The target is a gammaproteobacterial protein containing a Phage-Barnase-EndoU-ColicinE5/D-RelE like nuclease 3 domain: MNVLLPGDVSHQVLNNKKTKNARVTNSKGTTSFGQIPKLNSQFPEAEVILKLGDPGFYDLKVKQLKGAFGLRHIWDKHRSEINAQDASDVVKFIENVIRGGAEVLIEYGKDPNKPIILESSSGMVIVELKRPQGEDPYYSIVTAYDRKSHPGTLMGTL

The starting design is a helical minibinder of 74 residues: MSRRERRERALEDYAGFDQYLEVAVEVAGLPPRAAGALEDYLLSLPEEEFDRRMQILIEIYDRYLERLERRRRQ

A model of the two together, with the target as the first chain:
Amino acid sequence: MNVLLPGDVSHQVLNNKKTKNARVTNSKGTTSFGQIPKLNSQFPEAEVILKLGDPGFYDLKVKQLKGAFGLRHIWDKHRSEINAQDASDVVKFIENVIRGGAEVLIEYGKDPNKPIILESSSGMVIVELKRPQGEDPYYSIVTAYDRKSHPGTLMGTL
Amino acid sequence: MSRRERRERALEDYAGFDQYLEVAVEVAGLPPRAAGALEDYLLSLPEEEFDRRMQILIEIYDRYLERLERRRRQ
């Protein structure tokens, strides 16, 4: 029950904050959007997963958006940019970005918890390595947008 | 489910829970300590009603942010 098809993610579900760790499938009904190869000792070979996520919350005390990730975040902040009308459109955009030959980059120097960047001519998908206790590691999609370039070191391709 | 467990779940579901309460009492013209009573009331509600009330508090919070942004531009 922690898996949703994109077509079952209504606008009500997109605007809800519940079940943020539920997984949303690709267009074929499976949970993996691709496999990142082993990049170095810190970043293992693992699958790319989309979670329902959370649009985040603007924290007035620190003046920063906190807790934004996944499908809800992309929908909330980037749907106009990627021309998405529903969750399925967001899923298709992600698929188009990371379809065959997307470059895998690591952005060193700014954030020691640096996200992995998947980049192609269609845009960018930012992922974060997750290492849950007692489970295999995976890369969780944080955000996606149609920006064309990002500084980073090329480490491989999907 | 204990009150502590309900609060932990509320924070898991709504990261801004504490700030939503703080803003709600401020907008209502109540003293800051009224946030505790509001919390007790909300945590006593069935989950569906709790979630409905939280959507209202989030709307209040968002309008509050908009008002703060407009004042900064004056």

The site has two parts. One is a target loop carrying K17, K18 and K20, which faces several acidic binder residues along with Y14 and I58. The other is the target stretch from F57 to K61, whose aromatic rings and L60 meet the binder's second and fourth helices. Every structure and binding outcome here is computed, and none has been measured.

## Mutant 1: Y14Q

Binder Y14 sits in the loop after the first helix and rests against target K17. The Y14Q variant is predicted to bind much worse, with no reliable pose. A ring can lie flat along the hydrocarbon part of a lysine, and glutamine probably offers too little surface for that. The starting design remains the working design.

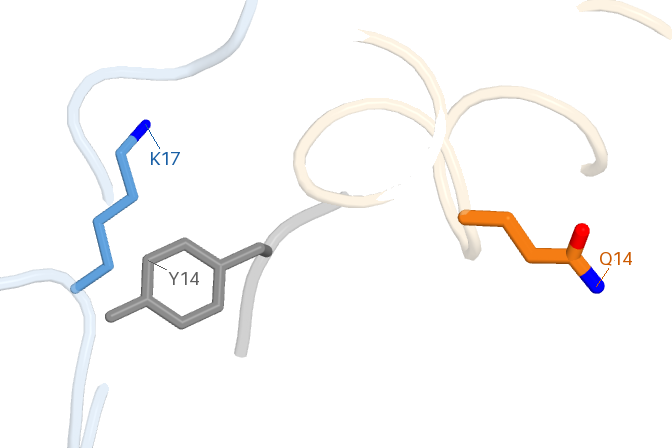
Y14Q overlaid on the earlier pose near target K17, with the old side chain gray, the new one orange and target residues blue. Only one of the repeated predictions is pictured each time, with dashes for its possible hydrogen bonds; only those that persist from model to model count as bonds in the text.

## Mutant 2: V23A, E47F, Y61F

V23, in helix 2, grazes target L60. In helix 4, E47 pairs with target K18, while Y61 lies against target L60 and hydrogen bonds to the backbone of Y58. Binding-wise, this variant is predicted to be severely impaired, and it is dropped. No dependable complex emerges. It gives up a salt bridge, a hydroxyl and some bulk together, so the cause is unresolved.

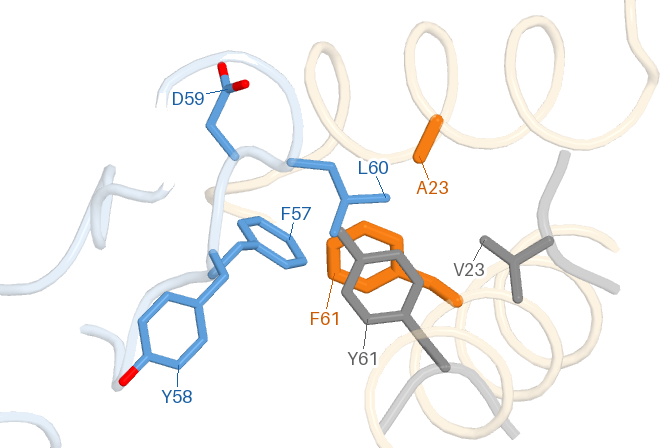
Y61F and V23A with target F57, Y58, D59 and L60.

## Mutant 3: R9Q, Y20E

R9, in helix 1, has no lasting target contact, and Y20, in helix 2, just brushes target K17 and F57. In the working design, these changes seem strongly unfavorable to predicted binding. The pose becomes uncertain. Such light contacts hardly explain the loss, though Y20 may also support the binder's own fold.

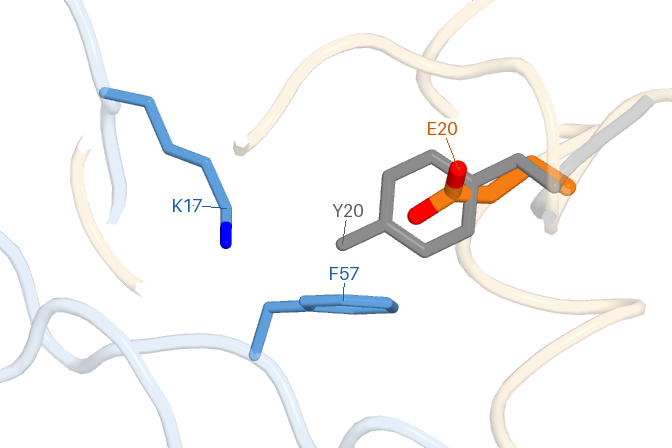
Y20E overlaid on the earlier pose near target K17 and F57.

## Mutant 4: Y20F, E47H, L65I

Y20 again starts at the edge of target K17 and F57, E47 pairs with target K18, and L65, in helix 4, lies against target Y58 and L60. The variant is predicted to bind worse and is set aside. It has no trustworthy pose. Removing the charge opposite K18 is a plausible cause, but either conservative change could contribute.

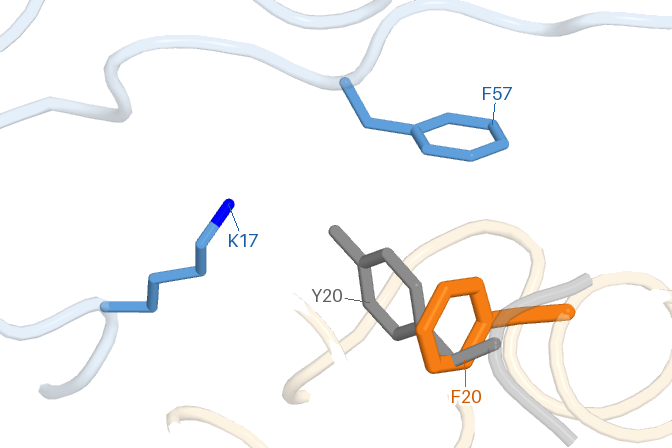
Y20F overlaid on the earlier pose near target K17 and F57.

## Mutant 5: D13E, Y20Q

D13, at the end of helix 1, lies against target K18 and forms a salt bridge with it, while Y20 skims target K17 and F57. Predicted binding is impaired, and neither change is kept. The model cannot place the binder with confidence. The charge at 13 survives, so the trouble may be glutamate's extra length, the missing ring at 20, or both.

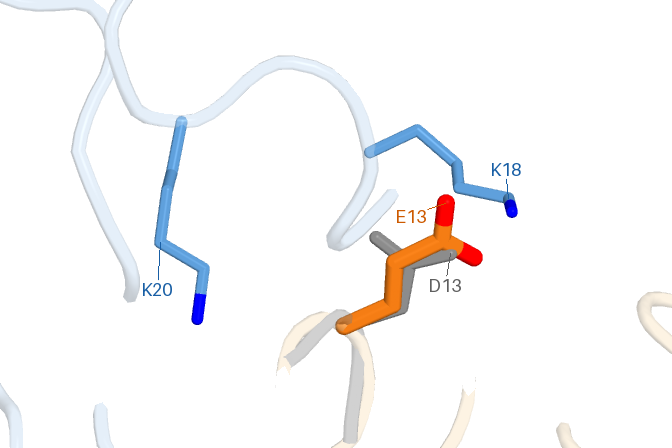
D13E overlaid on the earlier pose near target K18 and K20.

## Mutant 6: D13F, Y14F, D51S

D13 and helix 4's D51 both form salt bridges with target K18, and Y14 covers target K17. Placed in the working design, these changes appear highly unfavorable to computed binding. No convincing pose remains. Stripping away two of the three carboxylates around K18 is the obvious suspect, which leaves the role of the Y14 hydroxyl open.

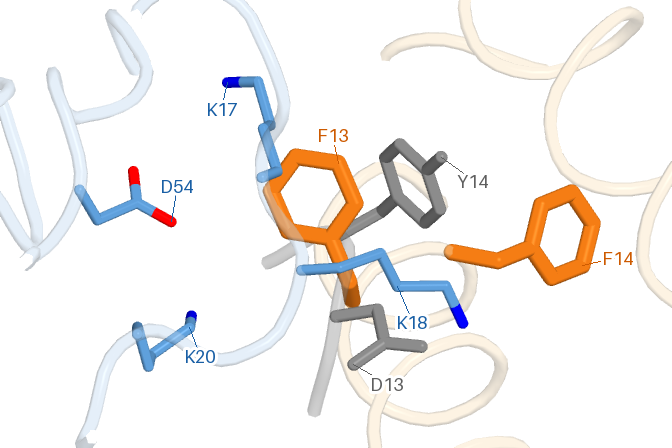
D13F and Y14F overlaid on the earlier pose near target K17, K18, K20 and D54.

## Mutant 7: Q55S, Y61F

Q55, in helix 4, makes no persistent target contact. Y61 touches target L60 and hydrogen bonds to the backbone of target Y58. The variant is predicted to bind about as well, and the working design stays. S55 is also out of contact, while F61 keeps L60 and loses the hydrogen bond. That bond looks dispensable, pointing to V23A or E47F as the trouble in mutant 2.

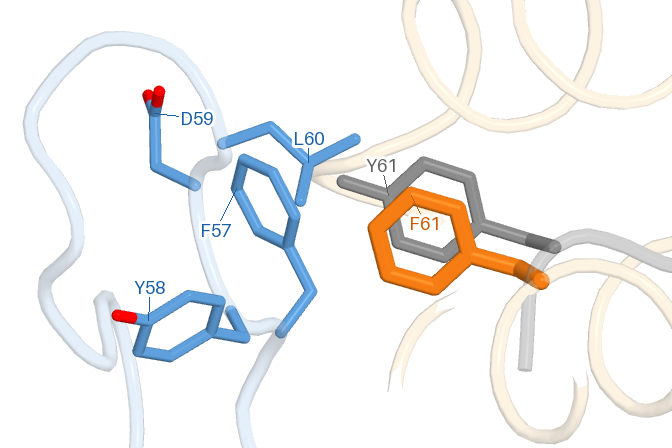
Y61F with target F57, Y58, D59 and L60.

## Mutant 8: A15Y

A15, in the binder loop beside Y14, only grazes target F57. Binding-wise, A15Y is predicted to be improved, and it becomes the working design. The tyrosine reaches target K20, D54 and G67. The backbone hydrogen bond to target K20 passes from binder E12 to D13, and binder Q19 now leans on target K61. The ring probably fills space that alanine leaves empty between the two parts of the site.

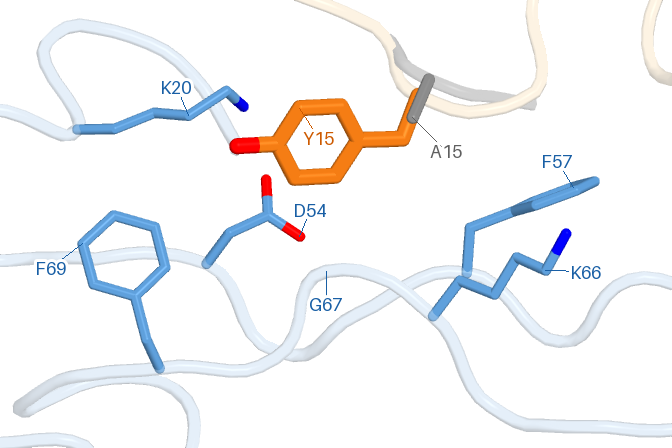
A15Y with target K20, D54, F57, K66, G67 and F69.

## Mutant 9: E69K

Binder E69 lies late in helix 4, without a regular partner on the target. In the working design, E69K seems inconsequential for predicted binding, and it is not adopted. The lysine finds no partner either, which is presumably why reversing the charge matters so little.

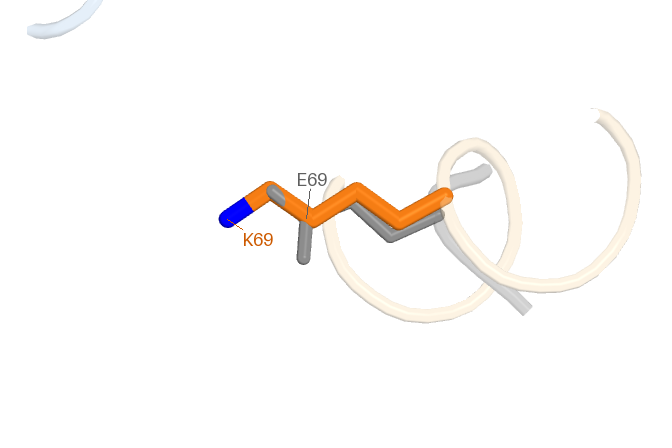
E69K, with no target residue near enough to be drawn.

## Mutant 10: Y15E, Y20I, E47Q

Y15 nestles against target K20, D54 and G67, Y20 now rests on target F57, and E47 pairs with target K18. The variant is predicted to bind far worse and is discarded. Its placement is unreliable. Two rings and a salt bridge go at once, and a glutamate near target D54 could add repulsion, so no single change can be blamed.

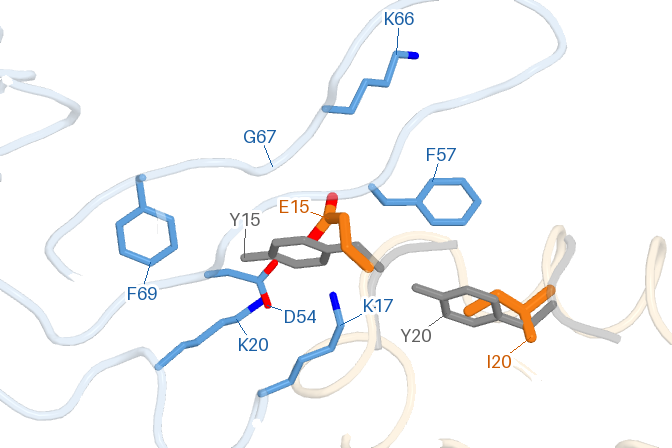
Y15E and Y20I with target residues including K17, K20, D54, F57 and G67.

## Mutant 11: E12R, I58M

E12, in helix 1, makes only a glancing contact with target K20, and I58, in helix 4, presses on target K17. Computed binding is impaired, so the working design stands. R12 makes a backbone hydrogen bond to K20, M58 still meets K17, and binder L68 gains target L60. However, Y15 loses K20, and Q19 loses its bond to the L60 backbone. Added positive charge near the lysines, or a more flexible residue at 58, may shift the fit.

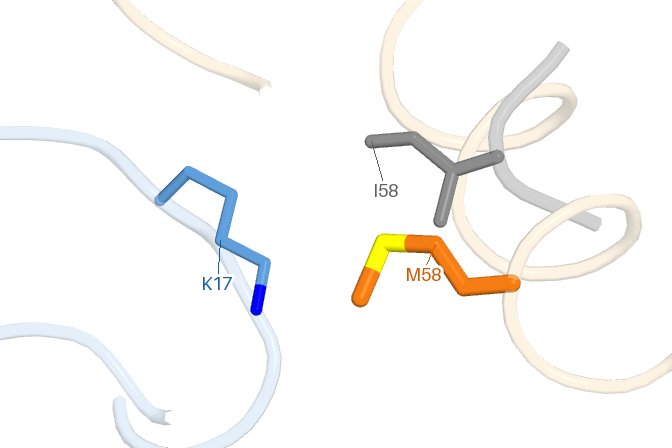
I58M with target K17.

## Mutant 12: Q19N, L68Y

Q19, in helix 2, lies against target F57, D59 and K61, and hydrogen bonds to D59 and the L60 backbone. L68, in helix 4, lightly touches target L60. Together the changes seem very unfavorable to predicted binding, and both are dropped. There is no credible pose. Asparagine may be too short to reach Q19's partners, although tyrosine could also crowd L60.

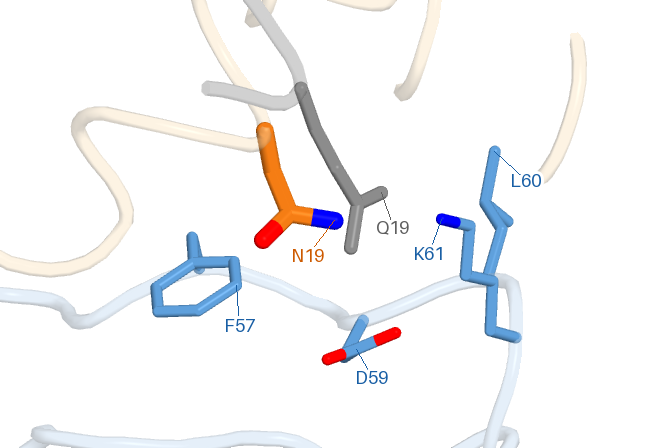
Q19N with target F57, D59, L60 and K61.

## Mutant 13: D13N, E22Q, L65E

D13 pairs with target K18 and makes the backbone bond to target K20. E22, in helix 2, pairs with target K61, and L65 covers target Y58 and L60. The variant is expected to bind much worse and goes no further. The pose is left undefined. Neutralizing two salt bridges and putting a charge on a hydrophobic patch could each be costly.

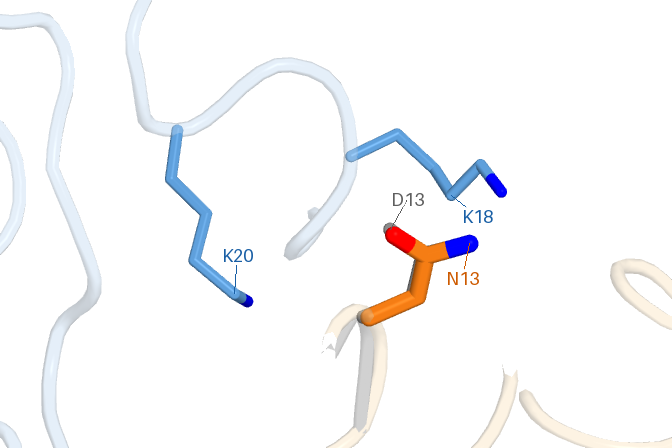
D13N overlaid on the earlier pose near target K18 and K20.

## Mutant 14: Y14K, Y15H

Y14 rests on target K17, and Y15 on target K20, D54 and G67. Binding-wise, the variant is predicted to be badly impaired, leaving the working design in place. It does not dock convincingly. Lysine at 14 both removes the ring and brings like charges together, and histidine may fill the space at 15 less well.

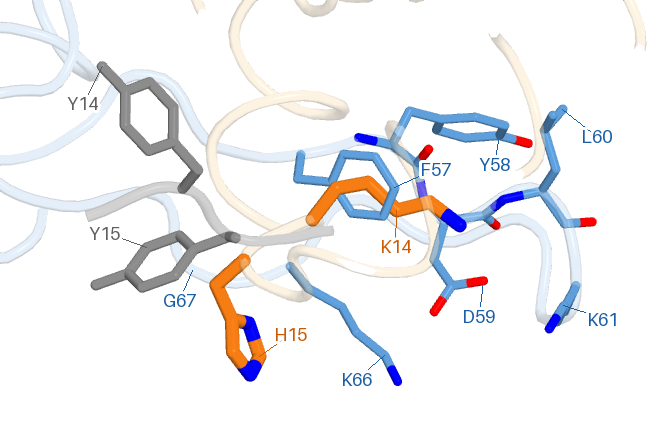
Y14K and Y15H overlaid on the earlier pose near target F57 to K61, K66 and G67.

## Mutant 15: E69K, R72W

Neither E69 nor R72, near the end of helix 4, holds a contact with the target. Placed in the working design, the pair seems favorable to predicted binding, and both are carried forward. W72 lies against target Y58 and K63, K69 also meets Y58, and binder L68 settles onto target L60. Since E69K alone makes little difference, the tryptophan probably drives the gain by extending the interface, perhaps with the lysine's help.

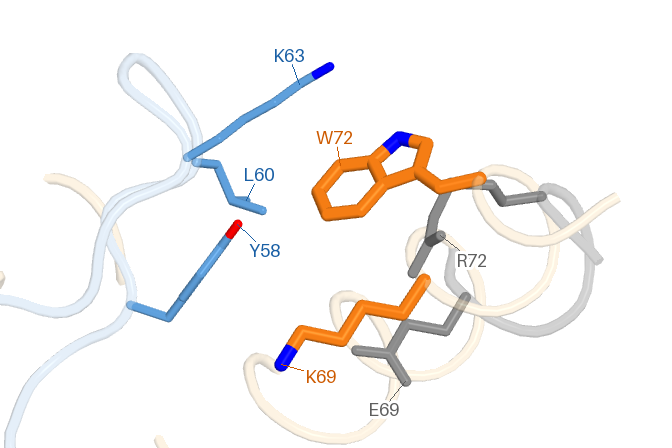
R72W and E69K with target Y58, L60 and K63.

## Mutant 16: D13E, I58V, Y64P

D13 engages target K18 and K20, I58 supports target K17, and Y64 lies against target L60. The variant is predicted to bind far worse and is not kept. No clear pose is found. Proline is likely to disrupt helix 4, but D13E also appears in mutant 5, and valine shortens the contact with K17.

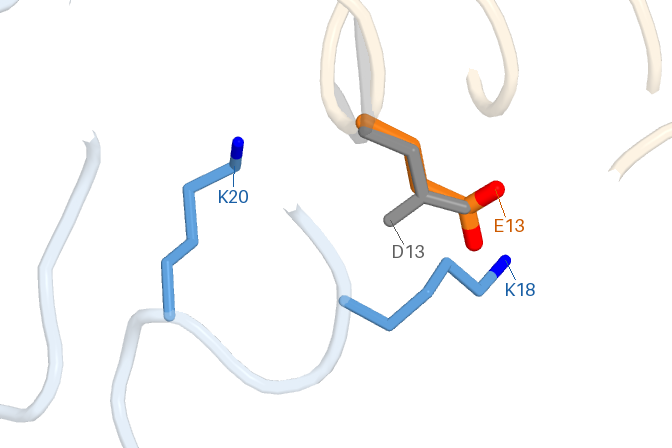
D13E overlaid on the earlier pose near target K18 and K20.

## Mutant 17: Y61H, L68M

Y61 touches target F57 and L60 and hydrogen bonds to the backbone of target Y58, while L68 rests on target L60. Predicted binding is improved, and this becomes the working design. H61 only skims Y58 and L60, and M68 has no consistent contact. Binder Q19 takes over the Y58 backbone bond and lies against L60, giving up its D59 bond and K61 contact, and binder Y20 leaves F57. The smaller ring may let Q19 settle in, but these contacts do not clearly explain the gain.

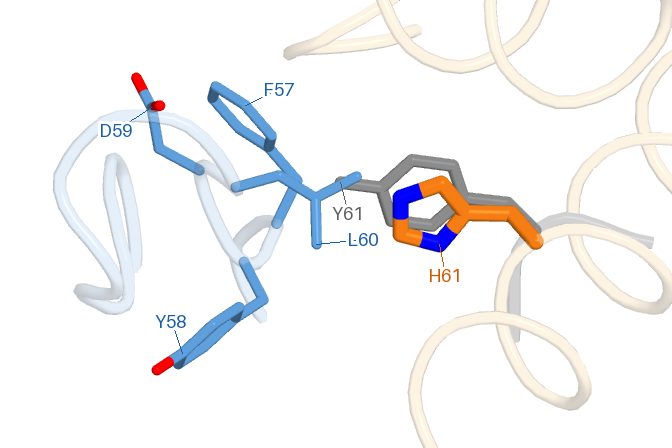
Y61H with target F57, Y58, D59 and L60.

## Mutant 18: L11K, L65I, K69L

L11, in helix 1, is out of steady contact, while L65 and K69 both touch target Y58. In the working design, these changes appear favorable to computed binding, and all are kept. K11 stays clear of the target, I65 spans Y58 and L60, and L69 holds Y58. Binder Y20 gains a hydrogen bond to target K17 and D51 nestles against target K18, while Y64 leaves L60 and W72 leaves Y58. A better hydrophobic fit over Y58 is plausible, though no change is isolated.

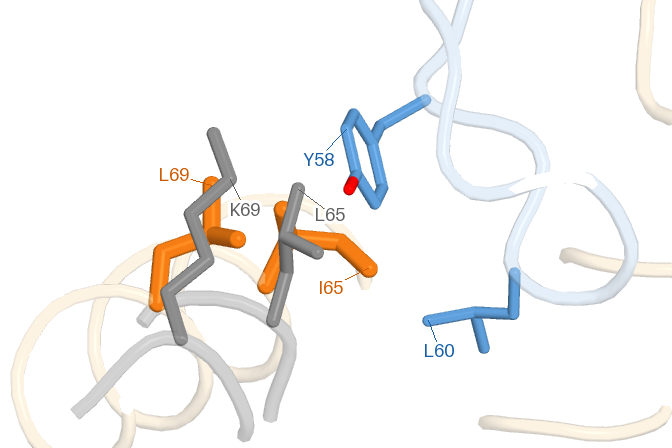
L65I and K69L with target Y58 and L60.

## Mutant 19: D13P, Y14T

D13 lies against target K18 and makes the backbone bond to target K20, and Y14 still covers target K17. The variant is predicted to bind much worse and is set aside. It lacks a reliable pose. Proline probably distorts the backbone entering the loop, and threonine cannot supply a ring's broad surface.

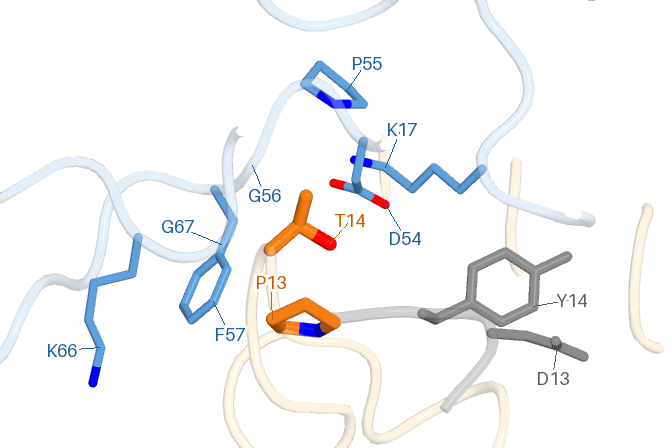
D13P and Y14T overlaid on the earlier pose near target K17, D54 to F57, K66 and G67.

## What the target wants

The best design overall is mutant 18, with this sequence: MSRRERRERAKEDYYGFDQYLEVAVEVAGLPPRAAGALEDYLLSLPEEEFDRRMQILIEIHDRYIERMLRRWRQ

It differs from the start by L11K, A15Y, Y61H, L65I, L68M, E69L and R72W. It is predicted to bind far better, with a confidently modelled interface.

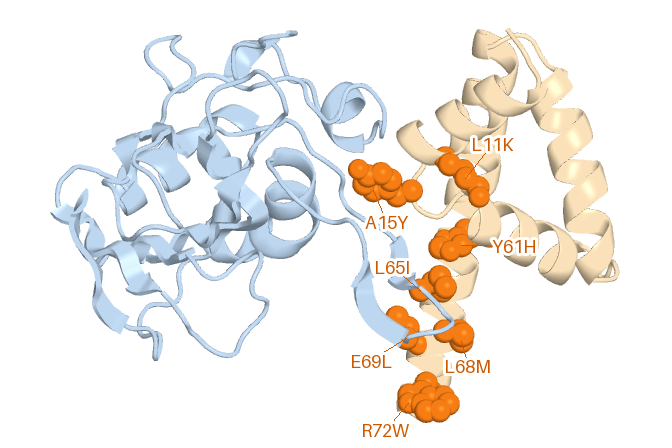
The final complex, with the target pale blue, the binder pale orange and side chains that differ from the start as orange spheres.

At the lysine loop, the predictions favor acids around target K18 and nonpolar surface along target K17. Binder E47 and D51 supply the salt bridges, D13 adds packing and a backbone bond to target K20, Y14 and I58 lie against K17, and Y20 hydrogen bonds to it. Tyrosine at binder position 15 bridges the site, touching target K20, D54, F57 and G67. Positions 14 and 15 have the firmest evidence, because each is changed alone.

At target F57 to L60, the predictions favor glutamine at binder position 19 to reach the backbone, and hydrophobic residues at 65, 68 and 69 to cover Y58 and L60. Position 61 can do without its hydroxyl. Tryptophan at 72 accompanies a gain, though it is not a steady contact in the final model.

The predictions argue against losing the loop tyrosines or Y20, removing acids near target K18, putting an acid at binder position 65, and placing proline in the contact helices. Most of those warnings come from combined changes, so they are less certain for any one residue.